Biochemist: The target is a tetratricopeptide repeat protein from Rothia: MAEPNKPLEQMSAQERYNLGMSYFEEDRFDKAIKTWSTIRREEVDSKTYAWAQYNLGLAYDESGEIEQAITAWSRVHHNDDPKAYAWAQLNIGAAYYAQEDWEQAIAAWSNITRDDDPEAYARAQYNLGNTYKDQGNPKQAIKTWSNITRDDDPEAYARAQ

The starting minibinder is: MSRAEALRRVYRYFERLLWKAERRGDEEKARLYRLVIERIFEIGFEDDDDAVVAFLDAARDYL

The predicted pose of the binder on its target:
């Protein structure tokens, strides 16, 4: 629906970020990718860059380009925005897990701390525990699940018990 | 497609619906989609394969 009145190179980085959001909402993933890919780290504050890369990863994933999705999510650094970092790592872990790359899934989910985002942390710990259980290590699974508190995510806490 | 990839795609689909609902300020749909996402999360590590298969069958139209 939204077609820009001017070329991308004449738009501010914030305008390009917002245009990508509109394309993504319309399920126009190829245009969202093209638009968000133009945003450079130095053009925006670190939080905006982090969420632009996170959303770029989502658009790549929707397009079936999972390796490019992982690459985009990997550009999200903890210092940019801890919440965006946590959710990016959660998605990276899920992508590796679906590829049966247990080692890389565990590595990604292990990067997430409670201070980054309690909900993402709880999900990561639950996924880690289930992965340890599936690997035949139920003692490690129970230890991992015990890290989850009710305040982090009451539903994840209940499932871990 | 593997079971894990199928569940990931259903999860992604409802995350996108949640994203749209929040952007539009539709708090009732956002609440609903969060509940569905939490169920997908729970199902993804369920020991009962029949429950997982039943859930994926019900979600097939969204894949």
């Amino acid at each position: 629906m939204a077609e820009p009145n001017k070329p991308l190179e004449q738009m501010s980085a914030q305008e390009r970020y917002n245009l990508g959001m509109s394309y993504f909402e319309e399920d126009r993933f190829d245009k969202a990718i093209k638009t968000w890919s133009t945003i450079r780290r130095e053009e925006v504050d670190s939080k905006t860059y982090a969420w632009a890369q996170y959303n770029l990863g989502l658009a790549y994933d929707e397009s079936g380009e999972i390796e490019q999705a992982i690459t985009a999510w990997s550009r999200v650094h903890h210092n940019d925005d801890p919440k965006a970092y946590a959710w990016a790592q959660l998605n990276i872990g899920a992508a590796y897990y679906a590829q049966e790359d247990w080692e890389q899934a565990i590595a990604a989910w292990s990067n997430i701390t409670r201070d980054d985002d309690p909900e993402a942390y709880a999900r990561a710990q639950y996924n880690l525990g289930n992965t340890y259980k599936d690997q035949g290590n139920p003692k490690q699974a129970i230890k991992t699940w015990s890290n989850i508190t009710r305040d982090d995510d009451p539903e994840a806490y209940a499932r871990a018990q | 497609m593997s079971r894990a990839e199928a569940l990931r795609r259903v999860y992604r689909y409802f995350e996108r619906l949640l994203w749209k609902a929040e952007r539009r300020g539709d708090e009732e749909k956002a609440r609903l989609y969060r509940l569905v996402i939490e169920r997908i999360f729970e199902i993804g590590f369920e020991d009962d394969d029949d429950a997982v298969v039943a859930f994926l069958d019900a979600a097939r139209d969204y894949l």

Structural biologist: The structures and binding outcomes here are all predictions, with no measurements behind them.

Biochemist: Does R23A give the target a stronger partner than our reference, the starting design?

Structural biologist: No, a much weaker one is predicted. R23, on the binder's first helix, lies against target M21 and forms a salt bridge with target E25. Alanine has neither the reach nor the charge for that, a likely explanation, though the variant cannot be placed reliably on the target.

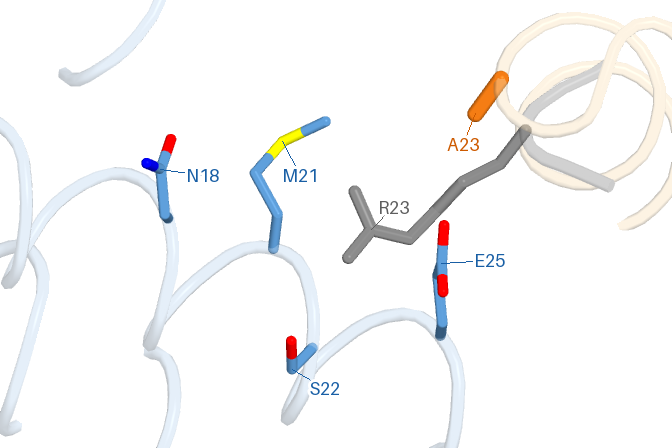
R23A, with the old side chain in gray, the new one in orange, and target N18, M21, S22 and E25 in blue. In every panel, a dashed line is a polar contact in that particular model; the text goes by what most predictions agree on, which may be fewer bonds.

Biochemist: Would R23N be a stronger or a weaker candidate?

Structural biologist: Weaker, the prediction suggests. Asparagine is polar, but it is short and neutral, so it probably cannot replace arginine's pairing with target E25. Its own contacts are uncertain.

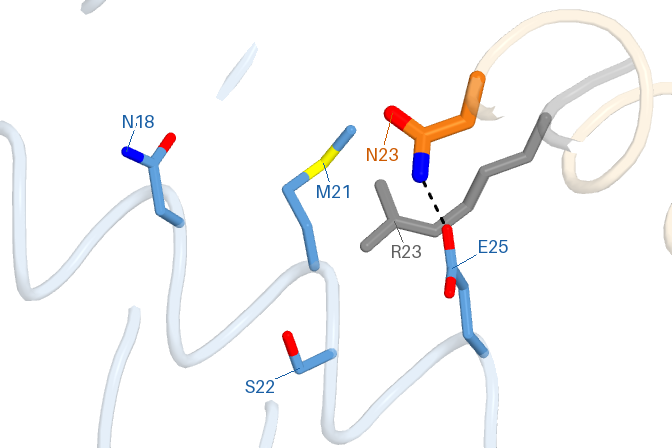
R23N beside target N18, M21, S22 and E25.

Biochemist: What would you expect from E5Y?

Structural biologist: Expect weaker binding. E5, on the binder's first helix, only grazes target A98, and no dependable binding arrangement emerges with tyrosine. So slight a contact does not explain the loss.

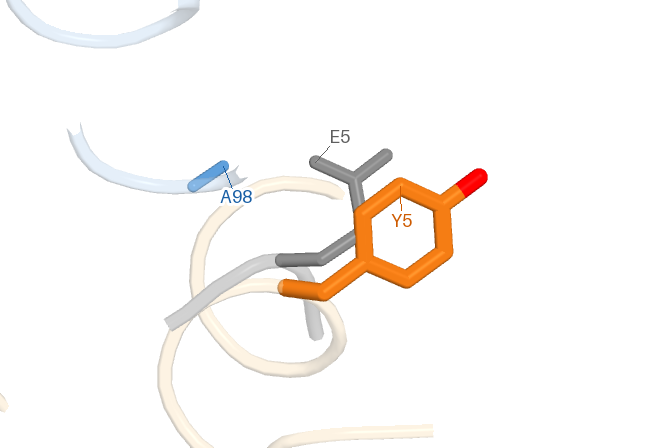
E5Y near target A98.

Biochemist: In what direction, if any, would F45G move binding?

Structural biologist: Upward in the prediction, making this the new reference. F45, on the binder's second helix, rests against target Y126, N127 and N130. Glycine gives up that packing, and its backbone hydrogen-bonds to target K133. Elsewhere, binder E15 gains a salt bridge with target R123, and binder E38 escapes the like charge of target E155. Binder R12 loses its hydrogen bond to target N91, and binder F41 leaves target Y126. Removing a bulky ring from this rather polar patch may let the binder settle differently.

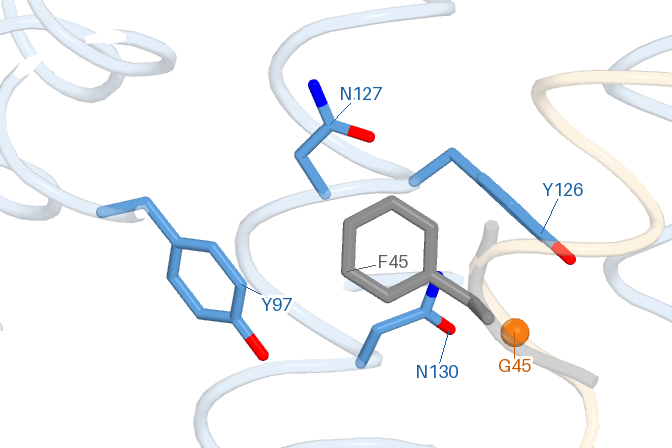
F45G with target Y97, Y126, N127 and N130.

Biochemist: Would R23E+E42D lose grip on the target?

Structural biologist: Yes, its predicted grip loosens sharply, with no trustworthy placement. R23E puts an acid where arginine pairs with target E25, which should be repulsive. E42D shortens a second-helix side chain that touches target R159. I suspect the charge reversal, but the two effects are not separated.

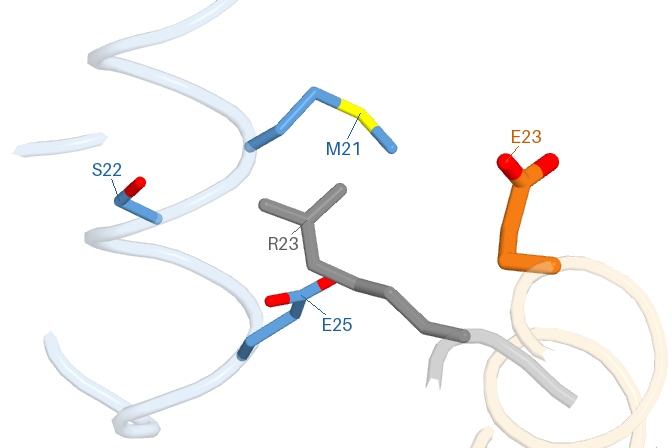
R23E beside target M21, S22 and E25.

Biochemist: What is your verdict on R16Y+E38N?

Structural biologist: Very unfavourable; computed binding drops steeply and the geometry is unresolved. In the reference, first-helix R16 lies against target F24 and F29 and bridges to target D27 and E62. Second-helix E38 pairs with target R123 and R159. Both replacements are neutral and cannot keep those salt bridges, so either could be responsible.

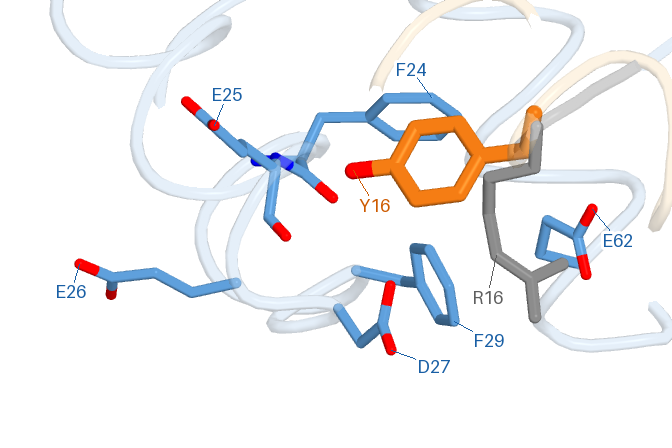
R16Y, laid onto the earlier design's pose, near target F24, D27, F29 and E62.

Biochemist: Does W19Y make a stronger partner than the reference?

Structural biologist: No, a far weaker one, as modelled. W19 spreads its double ring from the binder's first helix across target M21, F24 and E25. Tyrosine's smaller ring may cover that patch poorly, although there is no reliable complex to confirm it.

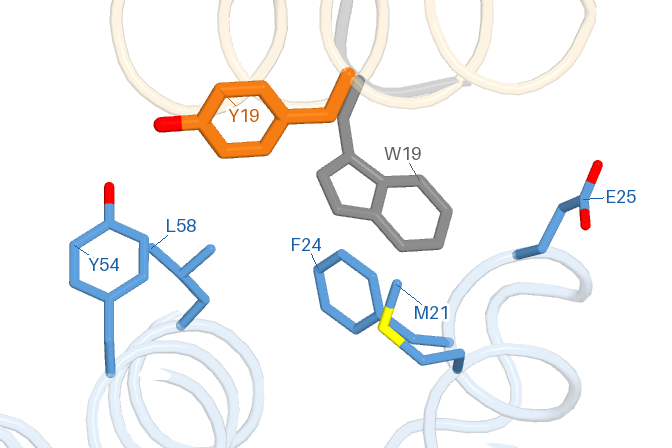
W19Y, laid onto the earlier design's pose, with target M21, F24, E25, Y54 and L58.

Biochemist: Is E38K a stronger or a weaker candidate?

Structural biologist: Weaker, by prediction. Binder E38 faces mixed charges: it is close to acidic target E119 and D153, yet bridges to target R123 and R159. Lysine keeps only the packing against target E155, and binder G45 loses its bond to target K133. New contacts elsewhere, including binder F41 against target Y126, apparently do not compensate.

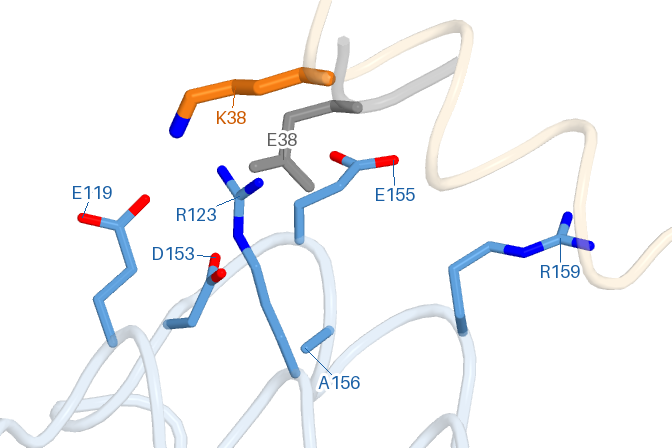
E38K among target E119, R123, D153, E155 and R159.

Biochemist: What should I expect with E38F?

Structural biologist: Expect weaker binding, most likely. The ring lies against target E155 and A156 but cannot form glutamate's salt bridges. Binder Y11, W19 and R34 gain polar contacts with target N91, N55 and E119, respectively, so added contacts need not mean a better design. In this reference, an acid seems to suit the position.

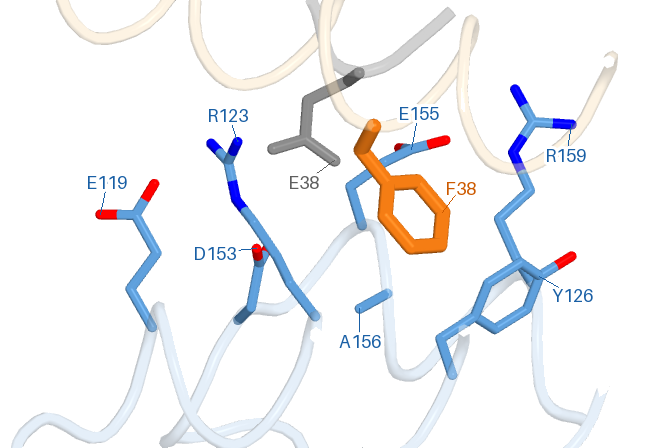
E38F with target R123, E155, A156 and R159.

Biochemist: Which way, if any, does R23S move binding?

Structural biologist: Far downward in the prediction, with no clear docking position. Serine is probably too short to cover target M21, and it has no charge for target E25. Together with the alanine and asparagine results, this suggests the position needs arginine's length, its charge or both.

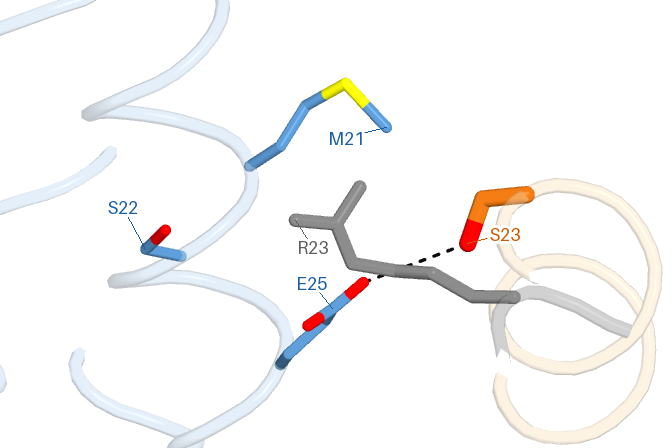
R23S beside target M21, S22 and E25.

Biochemist: Would A4K+F41E+G44A lose grip?

Structural biologist: No, its modelled grip tightens, and it becomes the reference. On the binder's first helix, K4 keeps alanine's contacts with target Y97 and A98 and extends to target W102. On the second, F41's packing against target R123 gives way to E41 touching target R159 and making a backbone hydrogen bond to target Y126. Binder A44, like the glycine, only brushes target N130.

Binder Y11 also gains a hydrogen bond to target R123, while binder E38 loses that arginine and trades the nearby charges of target E119 and D153 for that of E155. Lysine's reach, an acid near arginines and alanine's preference for helices could all help, but none is tested alone.

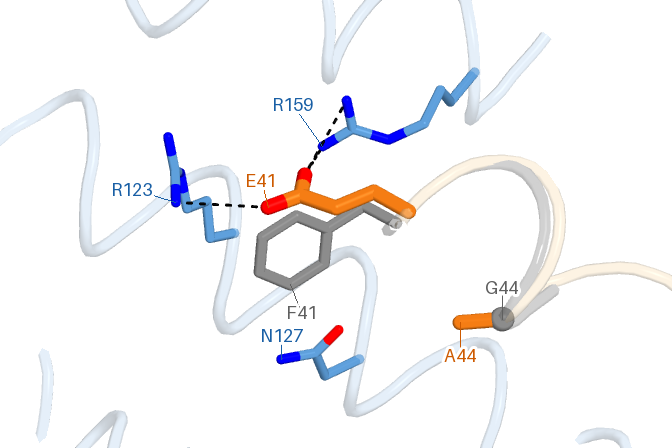
F41E+G44A with target R123, N127 and R159.

Biochemist: What is the verdict on W19Y in this reference?

Structural biologist: Strongly unfavourable; predicted binding falls a long way. The tryptophan still covers target M21, F24 and E25, and the tyrosine variant again finds no convincing fit. The newly adopted mutations do not seem to relieve the need for the larger ring.

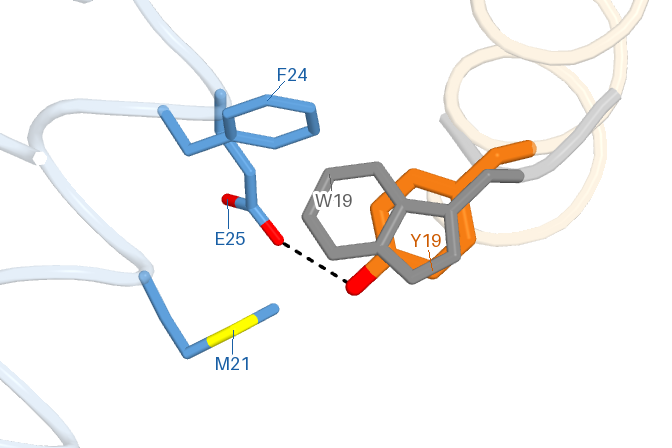
W19Y beside target M21, F24 and E25.

Biochemist: Does R12A+R16E+A44L give the target a stronger partner?

Structural biologist: No, a much weaker one is predicted, and its placement is uncertain. Binder R12 touches target L58 and pairs with target D61, a salt bridge alanine cannot make. R16E would present a negative charge to target D27 and E62, while A44L adds bulk near target N130. Losing both arginines at an acidic surface is a plausible cause, though the leucine may contribute.

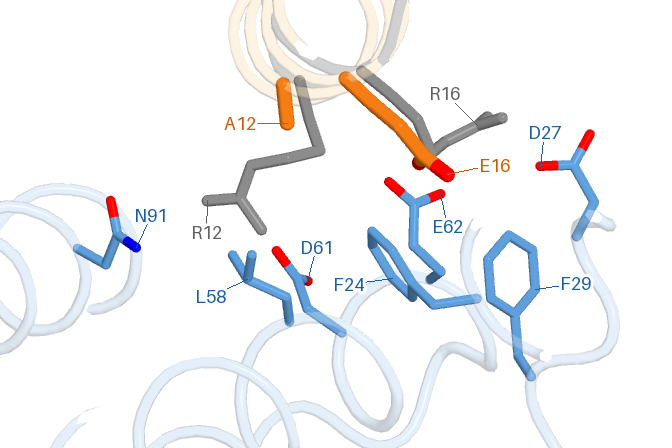
R12A+R16E, laid onto the earlier design's pose, with target F24, D27, L58, D61 and E62.

Biochemist: Would W19Y+E38A be stronger or weaker?

Structural biologist: Much weaker, it seems from the model. Binder Y19 only skims target M21 and E25 and loses tryptophan's contact with target F24. Binder A38 scarcely reaches target E155, where the glutamate packs, and binder E5 ends up near the like charge of target D61. W19Y alone is already very damaging here, so the effect of E38A is unclear.

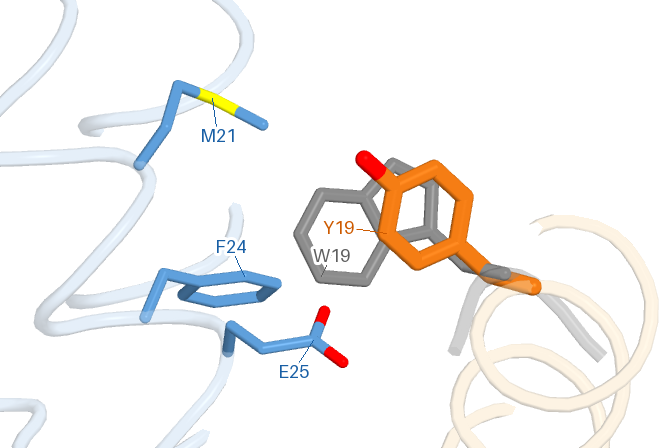
W19Y with target M21, F24 and E25.

Biochemist: What would you expect if L18F were applied?

Structural biologist: Expect far weaker binding. L18, on the binder's first helix, has no consistent contact with the target, and the variant has no well-defined bound position, so contacts offer no explanation. The larger ring might disturb the binder's own packing.

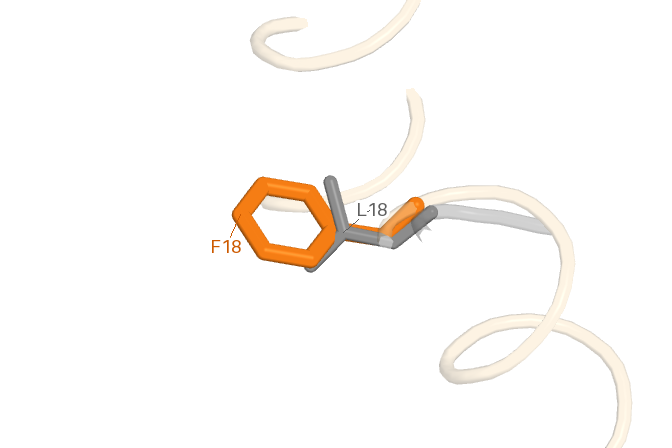
L18F, with no target residue close enough to be drawn.

Biochemist: In what direction, if any, does R24L take binding?

Structural biologist: Steeply downward, as computed. Binder R24, on the first helix, joins its neighbour R23 in pairing with target E25. Leucine cannot make that salt bridge, which may account for the loss, although where this variant sits remains in doubt.

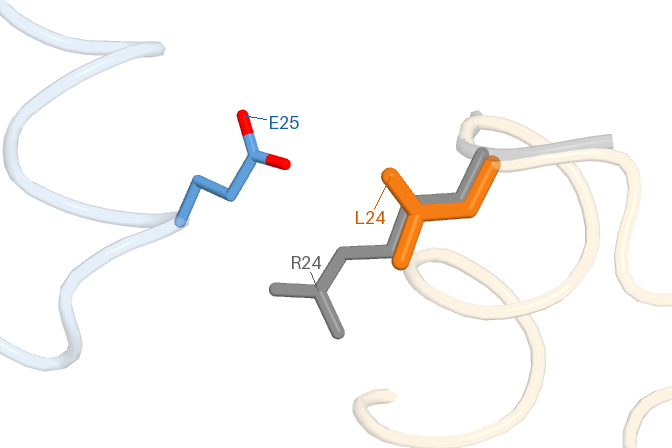
R24L, laid onto the earlier design's pose, near target E25.

Biochemist: If R8Y+E15N were made, would it lose grip?

Structural biologist: No, its predicted grip tightens greatly, and it becomes the reference. Both mutations are on the binder's first helix. R8 bridges to target D61 and touches target A94. Y8 holds D61 through a hydrogen bond instead, and nestles against target I66, A94, A95 and A98. Binder N15 gives up glutamate's salt bridge with target R123 and finds no lasting partner.

Binder K4 also gains a hydrogen bond to target Y97, and binder R12 gains one to the backbone of target D61. Tyrosine looks well suited to a hydrophobic patch with an acid at its edge, but the gain belongs to the pair of mutations.

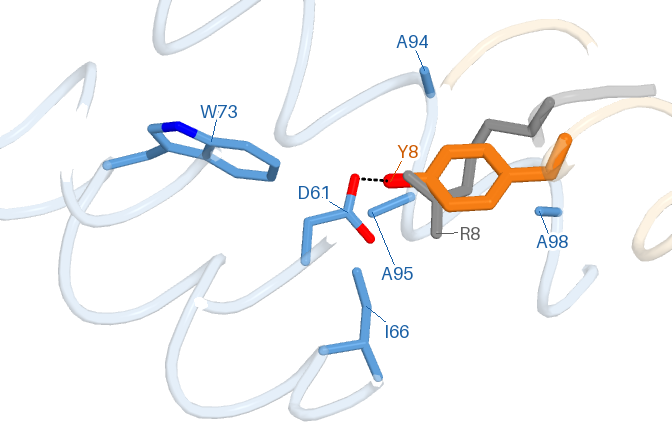
R8Y with target D61, I66, W73, A94, A95 and A98.

Biochemist: What verdict would you give W19Y+E38A against this reference?

Structural biologist: Very unfavourable; modelled binding goes down heavily. Binder Y19 keeps target F24 and the hydrogen bond that tryptophan now makes to target N55, but exchanges target M21 and E25 for Y54 and L58. Binder A38 still touches target R159 without glutamate's salt bridge, and binder K4 loses target Y97 and W102. Even with new partners, tyrosine seems a poor substitute, though E38A may share the blame.

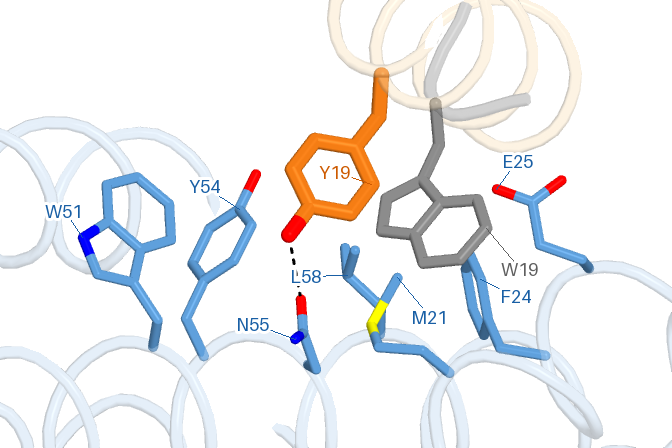
W19Y among target M21, F24, E25, Y54, N55 and L58.

Biochemist: Which design is best overall?

Structural biologist: The one carrying A4K+R8Y+E15N+F41E+G44A+F45G. It is predicted to bind far better than the start, with a confidently modelled interface. Its sequence is: MSRKEALYRVYRYFNRLLWKAERRGDEEKARLYRLVIERIEEIAGEDDDDAVVAFLDAARDYL

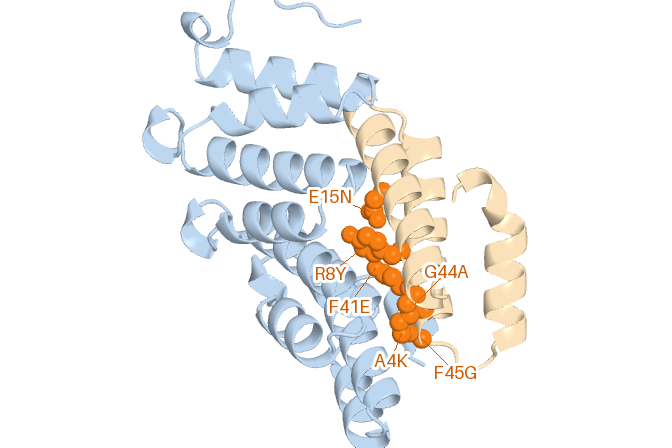
The whole final complex, with the target in pale blue, the binder in pale orange and side chains that differ from the start as orange spheres.

Biochemist: So what does this target want from a binder?

Structural biologist: The predictions favor a first helix that offers long, positive side chains to the target's acids: R12 to target D61 and E62, R16 to target D27 and E62, K20 to target D27, and R23 and R24 to target E25. Single mutations support R23 and R24, whereas R12 and R16 change only in combinations and K20 is untested. They also favor tryptophan at binder position 19, over target M21 and F24. Tyrosine at 8, against target I66 and the nearby alanines, and lysine at 4, reaching target Y97 and W102, both belong to improved combinations.

On the binder's second helix, they favor glycine over phenylalanine at 45 and, more tentatively, acids at 38 and 41 near target R159 and R123. They argue against removing or reversing the positive charges facing target E25, D27 and E62, shrinking binder W19 to tyrosine, or putting lysine or phenylalanine at 38. Positions with little target contact also call for care, since tyrosine at 5 and phenylalanine at 18 both weaken predicted binding.